Interviewer: The target is an ArsR family transcriptional regulator from bacteria: MRDLVNVFKALADSMRLRILKMLEKKRMCVCELTAVLKIKQSSVSHHLKILKDAGLVNDVRDGLWIDYELAREKYNDYAPGLLKELNSWLKDDAKIVKDIKMAKKVDRKDICNS

The starting antibody Fv, with its heavy chain (HC) and light chain (LC) each numbered sequentially, is: VH: QVQLVQSGAEVKKPGSSVKVSCKASGGFSILSTISWVRQAPGQGLEWMGWIFPVYGVANYAQKFQGRVIITADESSNTAYMELNSLKSEDTAVYYCAKQEFLIDSSSRSLFATGFGIWGQGTMVTVSS VL: DIVLTQTPLSLPVSLGDQASISCRSSQSLLHSNGNTYLHWYLQKPGQSPKLLIYKTSNRASGVPDRFSGSGSGTDFTLKISRVEAEDLGVYFCSQDDLLEWTTFGAGTKLELK

Structure prediction before any mutation:
Amino acid sequence: MRDLVNVFKALADSMRLRILKMLEKKRMCVCELTAVLKIKQSSVSHHLKILKDAGLVNDVRDGLWIDYELAREKYNDYAPGLLKELNSWLKDDAKIVKDIKMAKKVDRKDICNS
Amino acid sequence: QVQLVQSGAEVKKPGSSVKVSCKASGGFSILSTISWVRQAPGQGLEWMGWIFPVYGVANYAQKFQGRVIITADESSNTAYMELNSLKSEDTAVYYCAKQEFLIDSSSRSLFATGFGIWGQGTMVTVSS
Amino acid sequence: DIVLTQTPLSLPVSLGDQASISCRSSQSLLHSNGNTYLHWYLQKPGQSPKLLIYKTSNRASGVPDRFSGSGSGTDFTLKISRVEAEDLGVYFCSQDDLLEWTTFGAGTKLELK
């Protein structure tokens, strides 16, 4: 019961849905997500923790980088079904379309050199 | 259009149990709950608990914890509320009500819509 | 627990009047996502409750535009610009904490003078 509530609460936030819609298209690190969302990087990290704890995303190490992606394994009984629905959500939303276009353009090598 | 159709009125003796059914004509989605709400004669609305029928997960108001069991049978599109150890105070109309979760393009978030669809109610009378 | 206090408990009106019903919450209903899950229902005599307003100010499908909801934090109002006979009954406010708990106000009876 608590896990189910946490998954729904994780989806009840505009920044977290924007993150999920971008991660549908490619793996992204915190810095790349920050560049698109234009909020504090600590806030992006906090959102990613909430999404990870809900079983909606997982992190993947790529050398010194930590990337995020939509969860590929079953972490709880609830997240997989909702991730299946995600594709139909906000498909034509102007902000989401812009986020996805920006996400395709950002490159960690150009933006995230620290 | 989705409708919720409840089982018929019941007369029960103190100490017995009642099980009220609620059939959803449109079925259940992964994004919907069924709640049970009762109304004693001349009184207001009292929430008893909810179920996510697709997940089979229920939550109960503290007042009813231990006396109420909410279940669902997804194959028959039916939710059930069972109330045990009935007392005269349990005389009420029992409603099932459906809540949907939606994605709102204005807020770009998942939200709950409130109870948009209600069953017709089931009168349960507890008397000796 | 969140307590919803409605005022008045009884509101006598003439047809065509403007009506205003208050719902006050014991604590803020503003969620971190910016939403407020405060809803309004009408129960006509002998009928099931019917959703009028969800999320403070959004009219449910088929609800006439003479109904409006407003408010924030702890103070909420339902207004009816011109009362019609079909609007008579008991109005309830409710809140939910996104799958945690649902509570209802005690109700406001809108009735003819």
């Amino acid at each position: 019961m608590r896990d189910l509530v946490n998954v729904f609460k994780a989806l009840a936030d505009s920044m977290r849905l924007r993150i999920l819609k971008m991660l549908e298209k490619k793996r992204m690190c915190v810095c790349e997500l920050t560049a698109v969302l234009k909020i504090k990087q600590s806030s992006v990290s906090h959102h990613l923790k909430i999404l990870k704890d809900a079983g909606l995303v997982n992190d993947v190490r790529d050398g010194l980088w930590i990337d995020y992606e939509l969860a590929r394994e079953k972490y709880n009984d609830y997240a997989p079904g909702l991730l299946k629905e995600l594709n139909s959500w906000l498909k034509d939303d102007a902000k989401i379309v812009k986020d996805i276009k920006m996400a395709k353009k950002v490159d960690r090598k150009d933006i995230c050199n620290s | 259009q989705v409708q919720l159709v409840q089982s018929g009125a019941e007369v029960k003796k103190p100490g017995s149990s009642v099980k009220v059914s609620c059939k959803a004509s449109g079925g259940f989605s992964i994004l919907s709950t069924i709640s049970w709400v009762r109304q004693a004669p001349g009184q207001g609305l009292e929430w008893m608990g909810w179920i996510f029928p697709v997940y089979g997960v229920a939550n109960y108001a503290q007042k009813f914890q231990g006396r109420v069991i909410i279940t669902a049978d997804e194959s028959s599109n039916t939710a059930y509320m069972e109330l045990n150890s009935l007392k005269s105070e349990d005389t009420a109309v029992y409603y099932c009500a459906k809540q949907e979760f939606l994605i709102d393009s204005s807020s770009r978030s998942l939200f709950a819509t409130g109870f948009g669809i209600w069953g017709q109610g089931t009168m349960v009378t507890v008397s000796s | 627990d969140i307590v919803l206090t409605q005022t008045p408990l009884s509101l006598p009106v003439s047809l065509g009047d403007q009506a205003s019903i208050s719902c006050r919450s014991s604590q803020s209903l503003l969620h971190s996502n910016g939403n407020t899950y405060l809803h309004w229902y009408l129960q006509k005599p002998g009928q099931s409750p019917k959703l009028l307003i969800y999320k403070t100010s959004n009219r449910a499908s088929g609800v006439p535009d003479r109904f409006s909801g407003s408010g924030s934090g702890t103070d909420f109002t339902l207004k009816i610009s011109r009362v019609e006979a079909e609007d008579l009954g008991v109005y309830f406010c409710s809140q939910d904490d996104l799958l945690e708990w649902t509570t209802f106000g005690a109700g406001t009876k809108l009735e003819l003078k």

Designer: All structures and outcomes here are computed, and none is confirmed by experiment.

Interviewer: In the first step, does LC L99->I favour or disfavour binding?

Designer: Neither, as predicted, so leucine stays. Both isomers rest against target V5 and F8, and this hydrophobic patch seems to accept either shape.

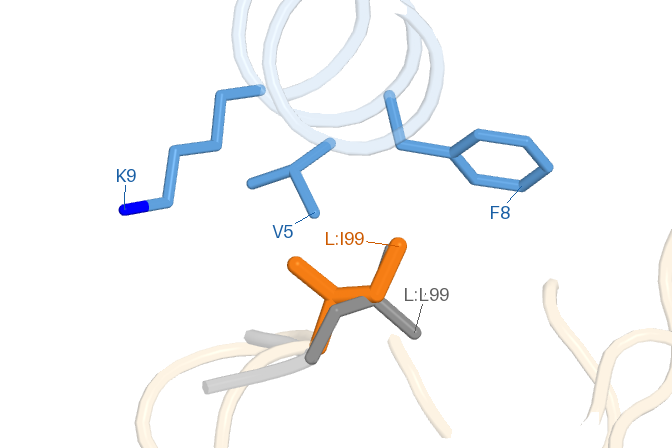
LC L99->I beside target V5, F8 and K9, with the old side chain gray, the new one orange and target residues blue. Only one of the repeated predictions is pictured each time, with dashes for its possible hydrogen bonds; the discussion ignores those that don't recur across predictions.

Interviewer: Could HC S109->K weaken the interaction?

Designer: Unlikely; predicted binding stays similar, and serine remains. Lysine touches target A12 and D13 just as serine does, without forming a salt bridge to the aspartate.

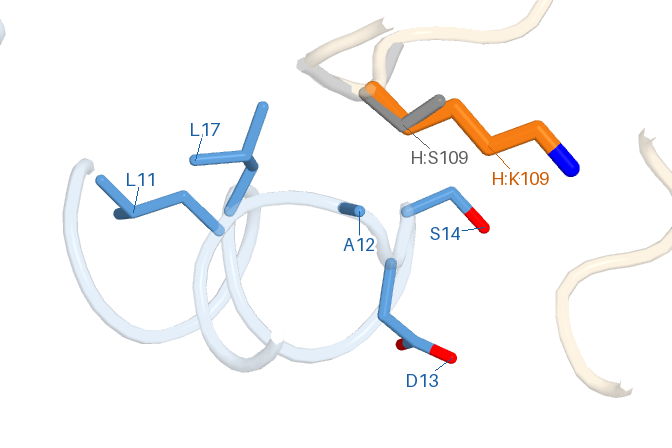
HC S109->K near target A12 and D13.

Interviewer: Should LC L98->F be avoided?

Designer: No, it boosts predicted binding and is kept. In CDR-L3, leucine contacts target K9, while phenylalanine also reaches F8 and A12. The broad ring probably covers more of this surface.

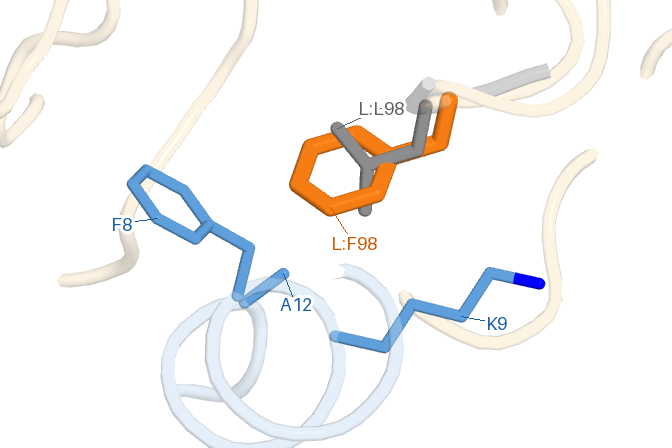
LC L98->F with target F8, K9 and A12.

Interviewer: Compared with the best design so far, does HC I103->L improve binding?

Designer: No, predicted binding declines, so isoleucine stays. Both meet target W89 and L90 from CDR-H3, which leaves the drop unexplained by contacts. Branching next to the backbone, which leucine lacks, may matter.

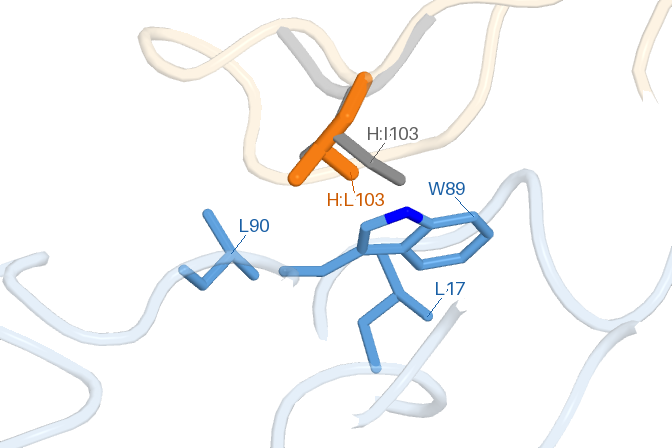
HC I103->L with target L17, W89 and L90.

Interviewer: What does HC Y55->K/HC R108->F/LC L99->M do to the strength of the complex?

Designer: It weakens it greatly in the prediction and is dropped. HC K55 loses target L4 and trades a hydrogen bond with the Y78 backbone for one with the D77 backbone. HC F108 gives up the salt bridge to target D93, while LC M99 retains target V5 and F8. The lost charge pair and hydrophobic contact are plausible causes, but neither is isolated.

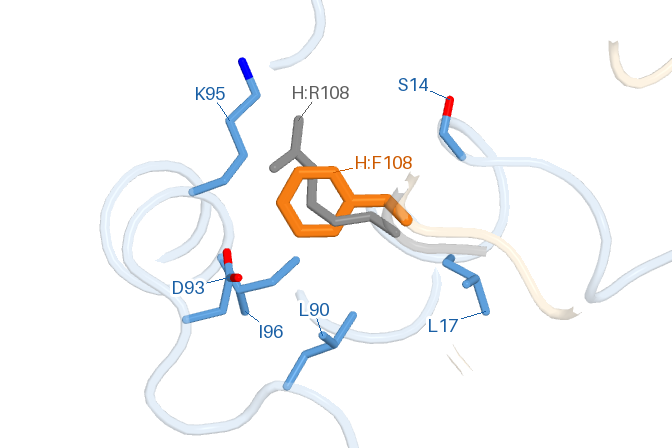
HC R108->F near target S14, L90, D93, K95 and I96.

Interviewer: Is HC V57->D/HC A112->P/LC F98->Y favourable or unfavourable?

Designer: Favourable, by prediction, and all three carry forward. HC D57 keeps valine's contacts with target M1, L4 and Y78, adding hydrogen bonds to Y78 and the M1 backbone. LC Y98 preserves the ring contacts and hydrogen-bonds to the target F8 backbone. HC 112 has no lasting target contact as either residue, though proline might stiffen the loop. The credit belongs to the set.

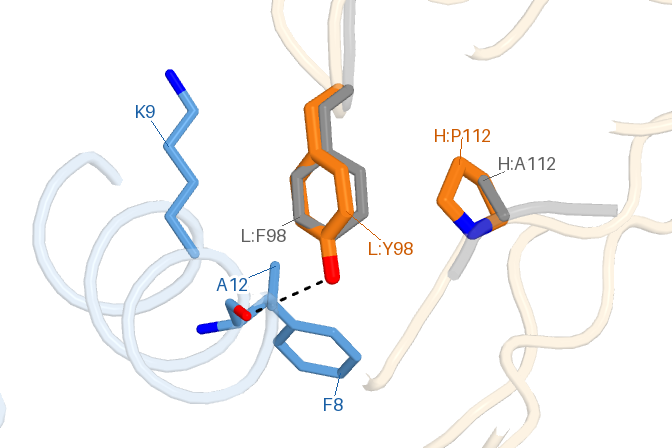
LC F98->Y and HC A112->P, with target F8, K9 and A12.

Interviewer: Might HC F101->L/HC S107->E/HC L110->M weaken the interaction?

Designer: Yes, the predicted loss is large, so the set is discarded. HC L101 still touches target F8, HC 107 only grazes target S14 either way, and HC M110 keeps leucine's contacts with target F8, L11 and W89. Elsewhere, LC E100 loses its salt bridge to target R2. These modest shifts don't readily explain so large a drop.

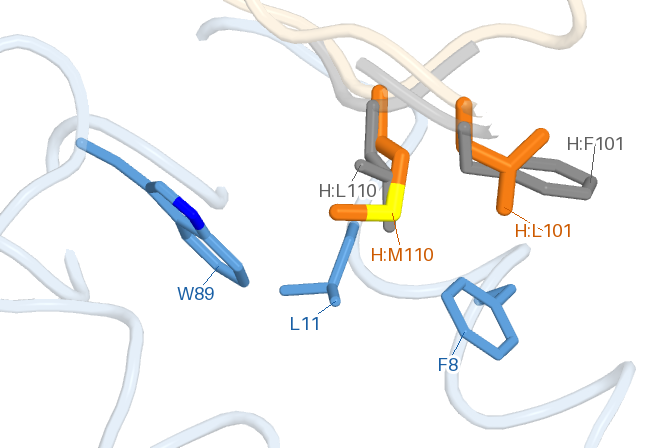
HC L110->M and HC F101->L, with target F8, L11 and W89.

Interviewer: Is HC F101->S one to avoid?

Designer: Yes, predicted binding falls sharply, and phenylalanine stays. Its ring lies against target F8, whereas the serine variant cannot be placed reliably on the target. A small polar side chain probably leaves that aromatic surface poorly covered.

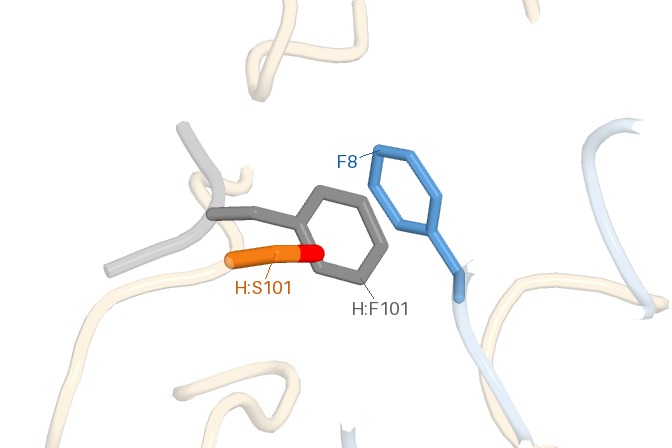
HC F101->S beside target F8.

Interviewer: Does HC I103->V improve on the best design so far?

Designer: Yes, predicted binding improves, and valine is adopted. It holds target W89 and L90 and picks up L17. Elsewhere, HC L31 regains contact with target W89, and HC S105 hydrogen-bonds to target D93. Given leucine's result, a compact side chain branched near the backbone seems to seat this loop best.

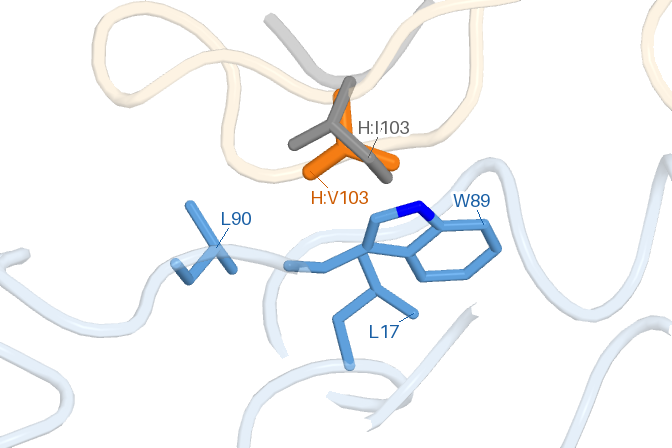
HC I103->V with target L17, W89 and L90.

Interviewer: How does HC S109->P affect the strength of the complex?

Designer: It is predicted to weaken it severely, so serine stays. Proline adds target S14 and L17 to A12 and D13, but HC R108 loses target S14 and L90, and hydrogen bonding to target D93 shifts from HC S105 to HC S106. Since lysine is tolerated, proline's backbone constraint is the likelier problem.

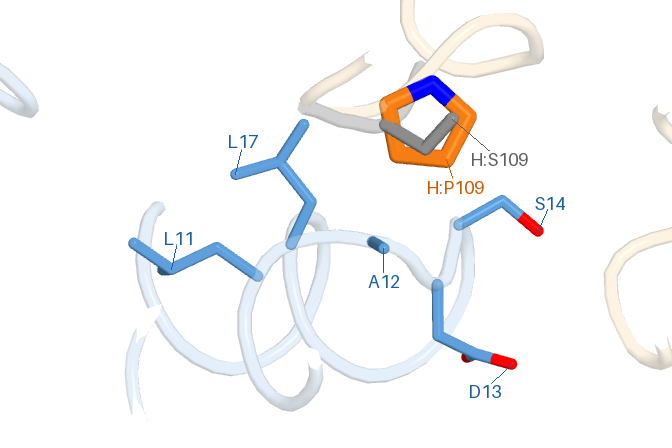
HC S109->P near target A12, D13, S14 and L17.

Interviewer: Would HC D57->T favour or disfavour binding?

Designer: Neither, in the model, and aspartate remains. Threonine touches target M1 and L4 but loses Y78 and the hydrogen bonds, suggesting those bonds are not essential.

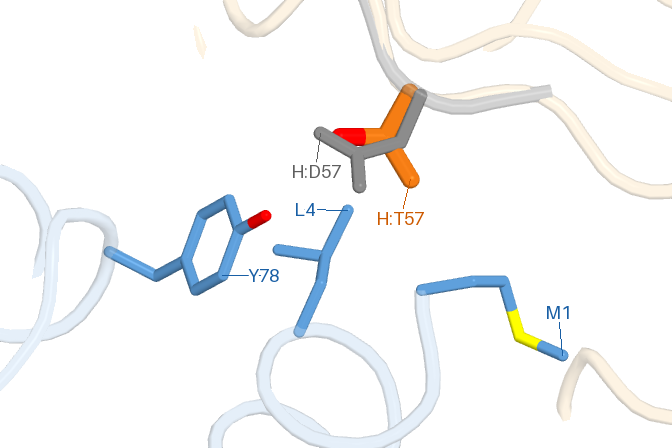
HC D57->T with target M1, L4 and Y78.

Interviewer: Could HC R108->S/HC L110->Q/LC Y98->D weaken the interaction?

Designer: Yes, it likely weakens it greatly, and it is rejected. No dependable binding arrangement emerges. The substitutions remove the arginine paired with target D93, the leucine against F8, L11 and W89, and the ring over F8, K9 and A12. Their separate costs are unknown.

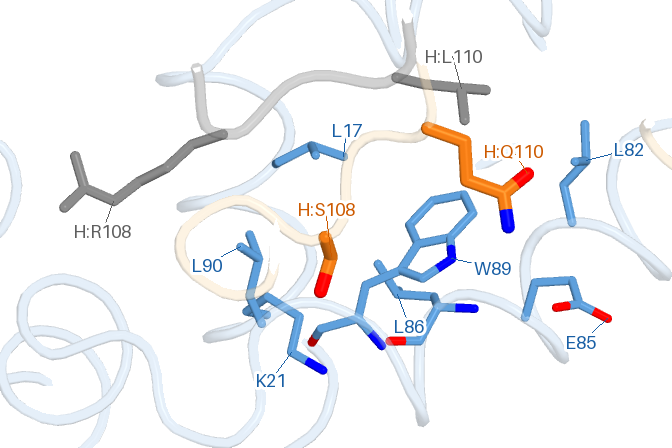
HC R108->S and HC L110->Q, overlaid on the earlier design's pose, near target L17, W89 and L90.

Interviewer: Should HC F52->H be avoided?

Designer: Not necessarily; it is predicted to be neutral, though phenylalanine stays. Histidine keeps this CDR-H2 position against target L4 and F8, so a more polar flat ring apparently serves too.

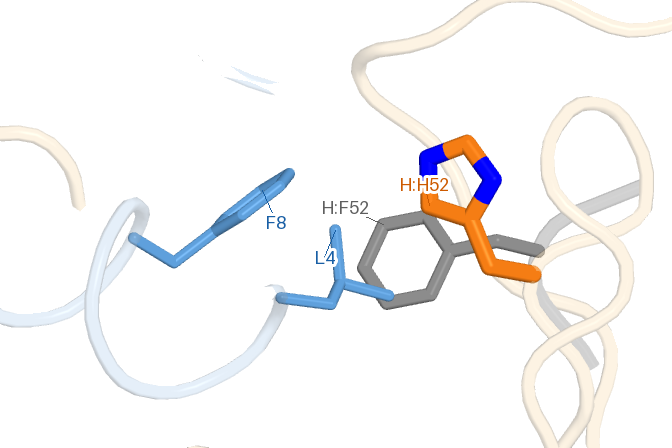
HC F52->H with target L4 and F8.

Interviewer: Against the best design so far, does LC E100->D bind better?

Designer: No, predicted binding is on a par, and glutamate remains. Glutamate forms salt bridges with target R2 and K9, while the shorter aspartate pairs only with K9. The R2 bridge looks dispensable.

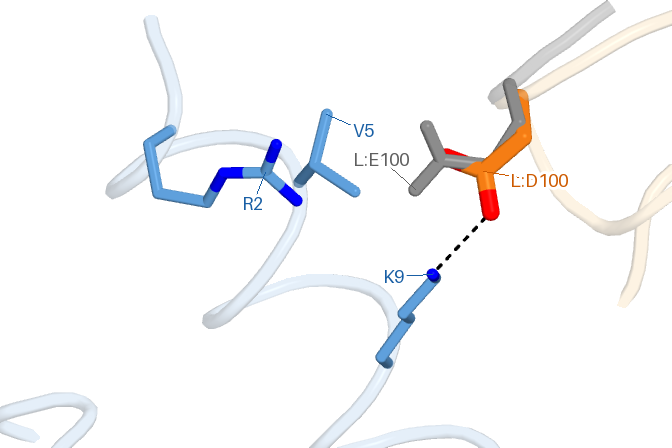
LC E100->D with target R2, V5 and K9.

Interviewer: What does HC L31->H do to the complex?

Designer: It weakens it heavily in the prediction, so leucine is retained. From CDR-H1, leucine contacts target F8 and W89; with histidine, the antibody's placement becomes uncertain. A rigid polar ring may fit poorly between these aromatic residues.

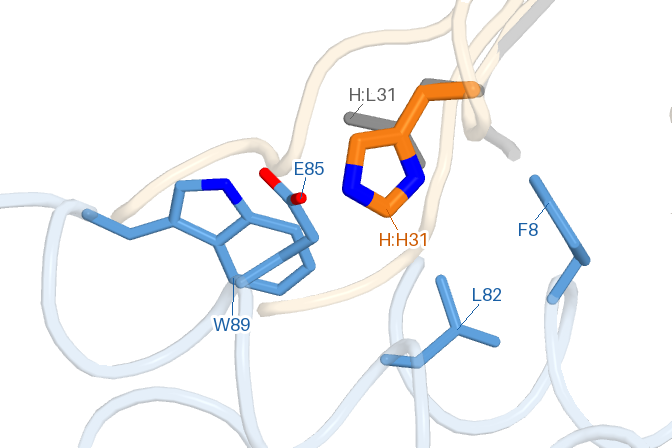
HC L31->H, overlaid on the earlier design's pose, with target F8, L82, E85 and W89.

Interviewer: Does HC Y55->F help or hinder binding?

Designer: Neither, as modelled, and tyrosine stays. Phenylalanine loses the hydrogen bond to the target Y78 backbone but keeps L4 and Y78 and adds F8. The ring seems to matter more than the hydroxyl.

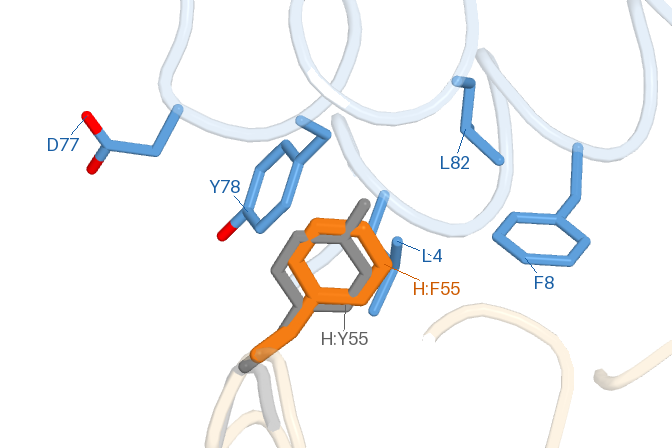
HC Y55->F near target L4, F8 and Y78.

Interviewer: Could HC L31->T/HC A58->R/LC L99->D weaken the interaction?

Designer: Yes, predicted binding drops steeply, with no trustworthy pose, and the set is dropped. Both leucines beside target F8 become polar or charged, while the replaced alanine only brushes target M1. Lost hydrophobic contact is a plausible cause, though no single substitution can be blamed.

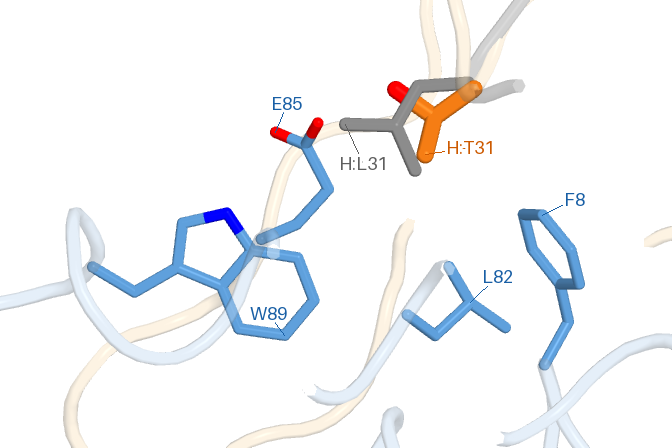
HC L31->T, overlaid on the earlier design's pose, with target F8, L82, E85 and W89.

Interviewer: Which design is best overall?

Designer: The one carrying HC V57->D/HC I103->V/HC A112->P/LC L98->Y. It has a confidently modelled interface and is predicted to bind far better than the start.

Its sequence is: VH: QVQLVQSGAEVKKPGSSVKVSCKASGGFSILSTISWVRQAPGQGLEWMGWIFPVYGDANYAQKFQGRVIITADESSNTAYMELNSLKSEDTAVYYCAKQEFLVDSSSRSLFPTGFGIWGQGTMVTVSS VL: DIVLTQTPLSLPVSLGDQASISCRSSQSLLHSNGNTYLHWYLQKPGQSPKLLIYKTSNRASGVPDRFSGSGSGTDFTLKISRVEAEDLGVYFCSQDDYLEWTTFGAGTKLELK

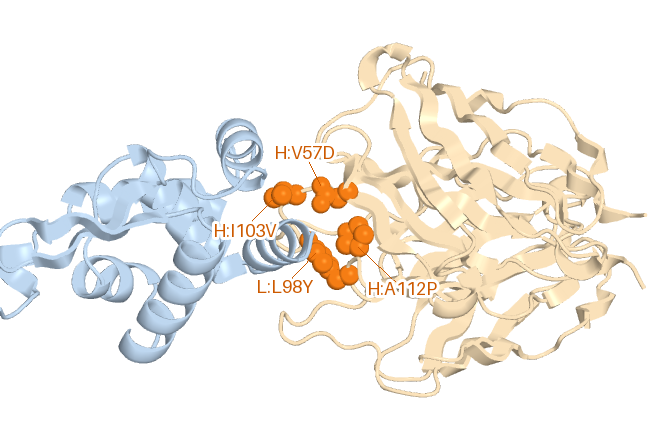
The whole final complex, with the target pale blue, the binder pale orange and side chains that differ from the start as orange spheres.

Interviewer: What does this target want from a binder?

Designer: The predictions favour hydrophobic cover around target F8 and W89, supplied by HC L31, F101 and L110 and LC L99, with an aromatic ring at LC 98. They favour compact valine at HC 103 against target L17, W89 and L90, and accept alternative rings at HC 52 and 55 beside target L4.

Around that core, the best design pairs HC R108 with target D93 and an acid at LC 100 with target K9, although neither charge is removed on its own. The hydrogen bonds from HC 55 and 57 appear individually optional.

The predictions argue against serine at HC 101, histidine at HC 31, leucine at HC 103, proline at HC 109, and swapping several hydrophobic contact residues for polar ones at once.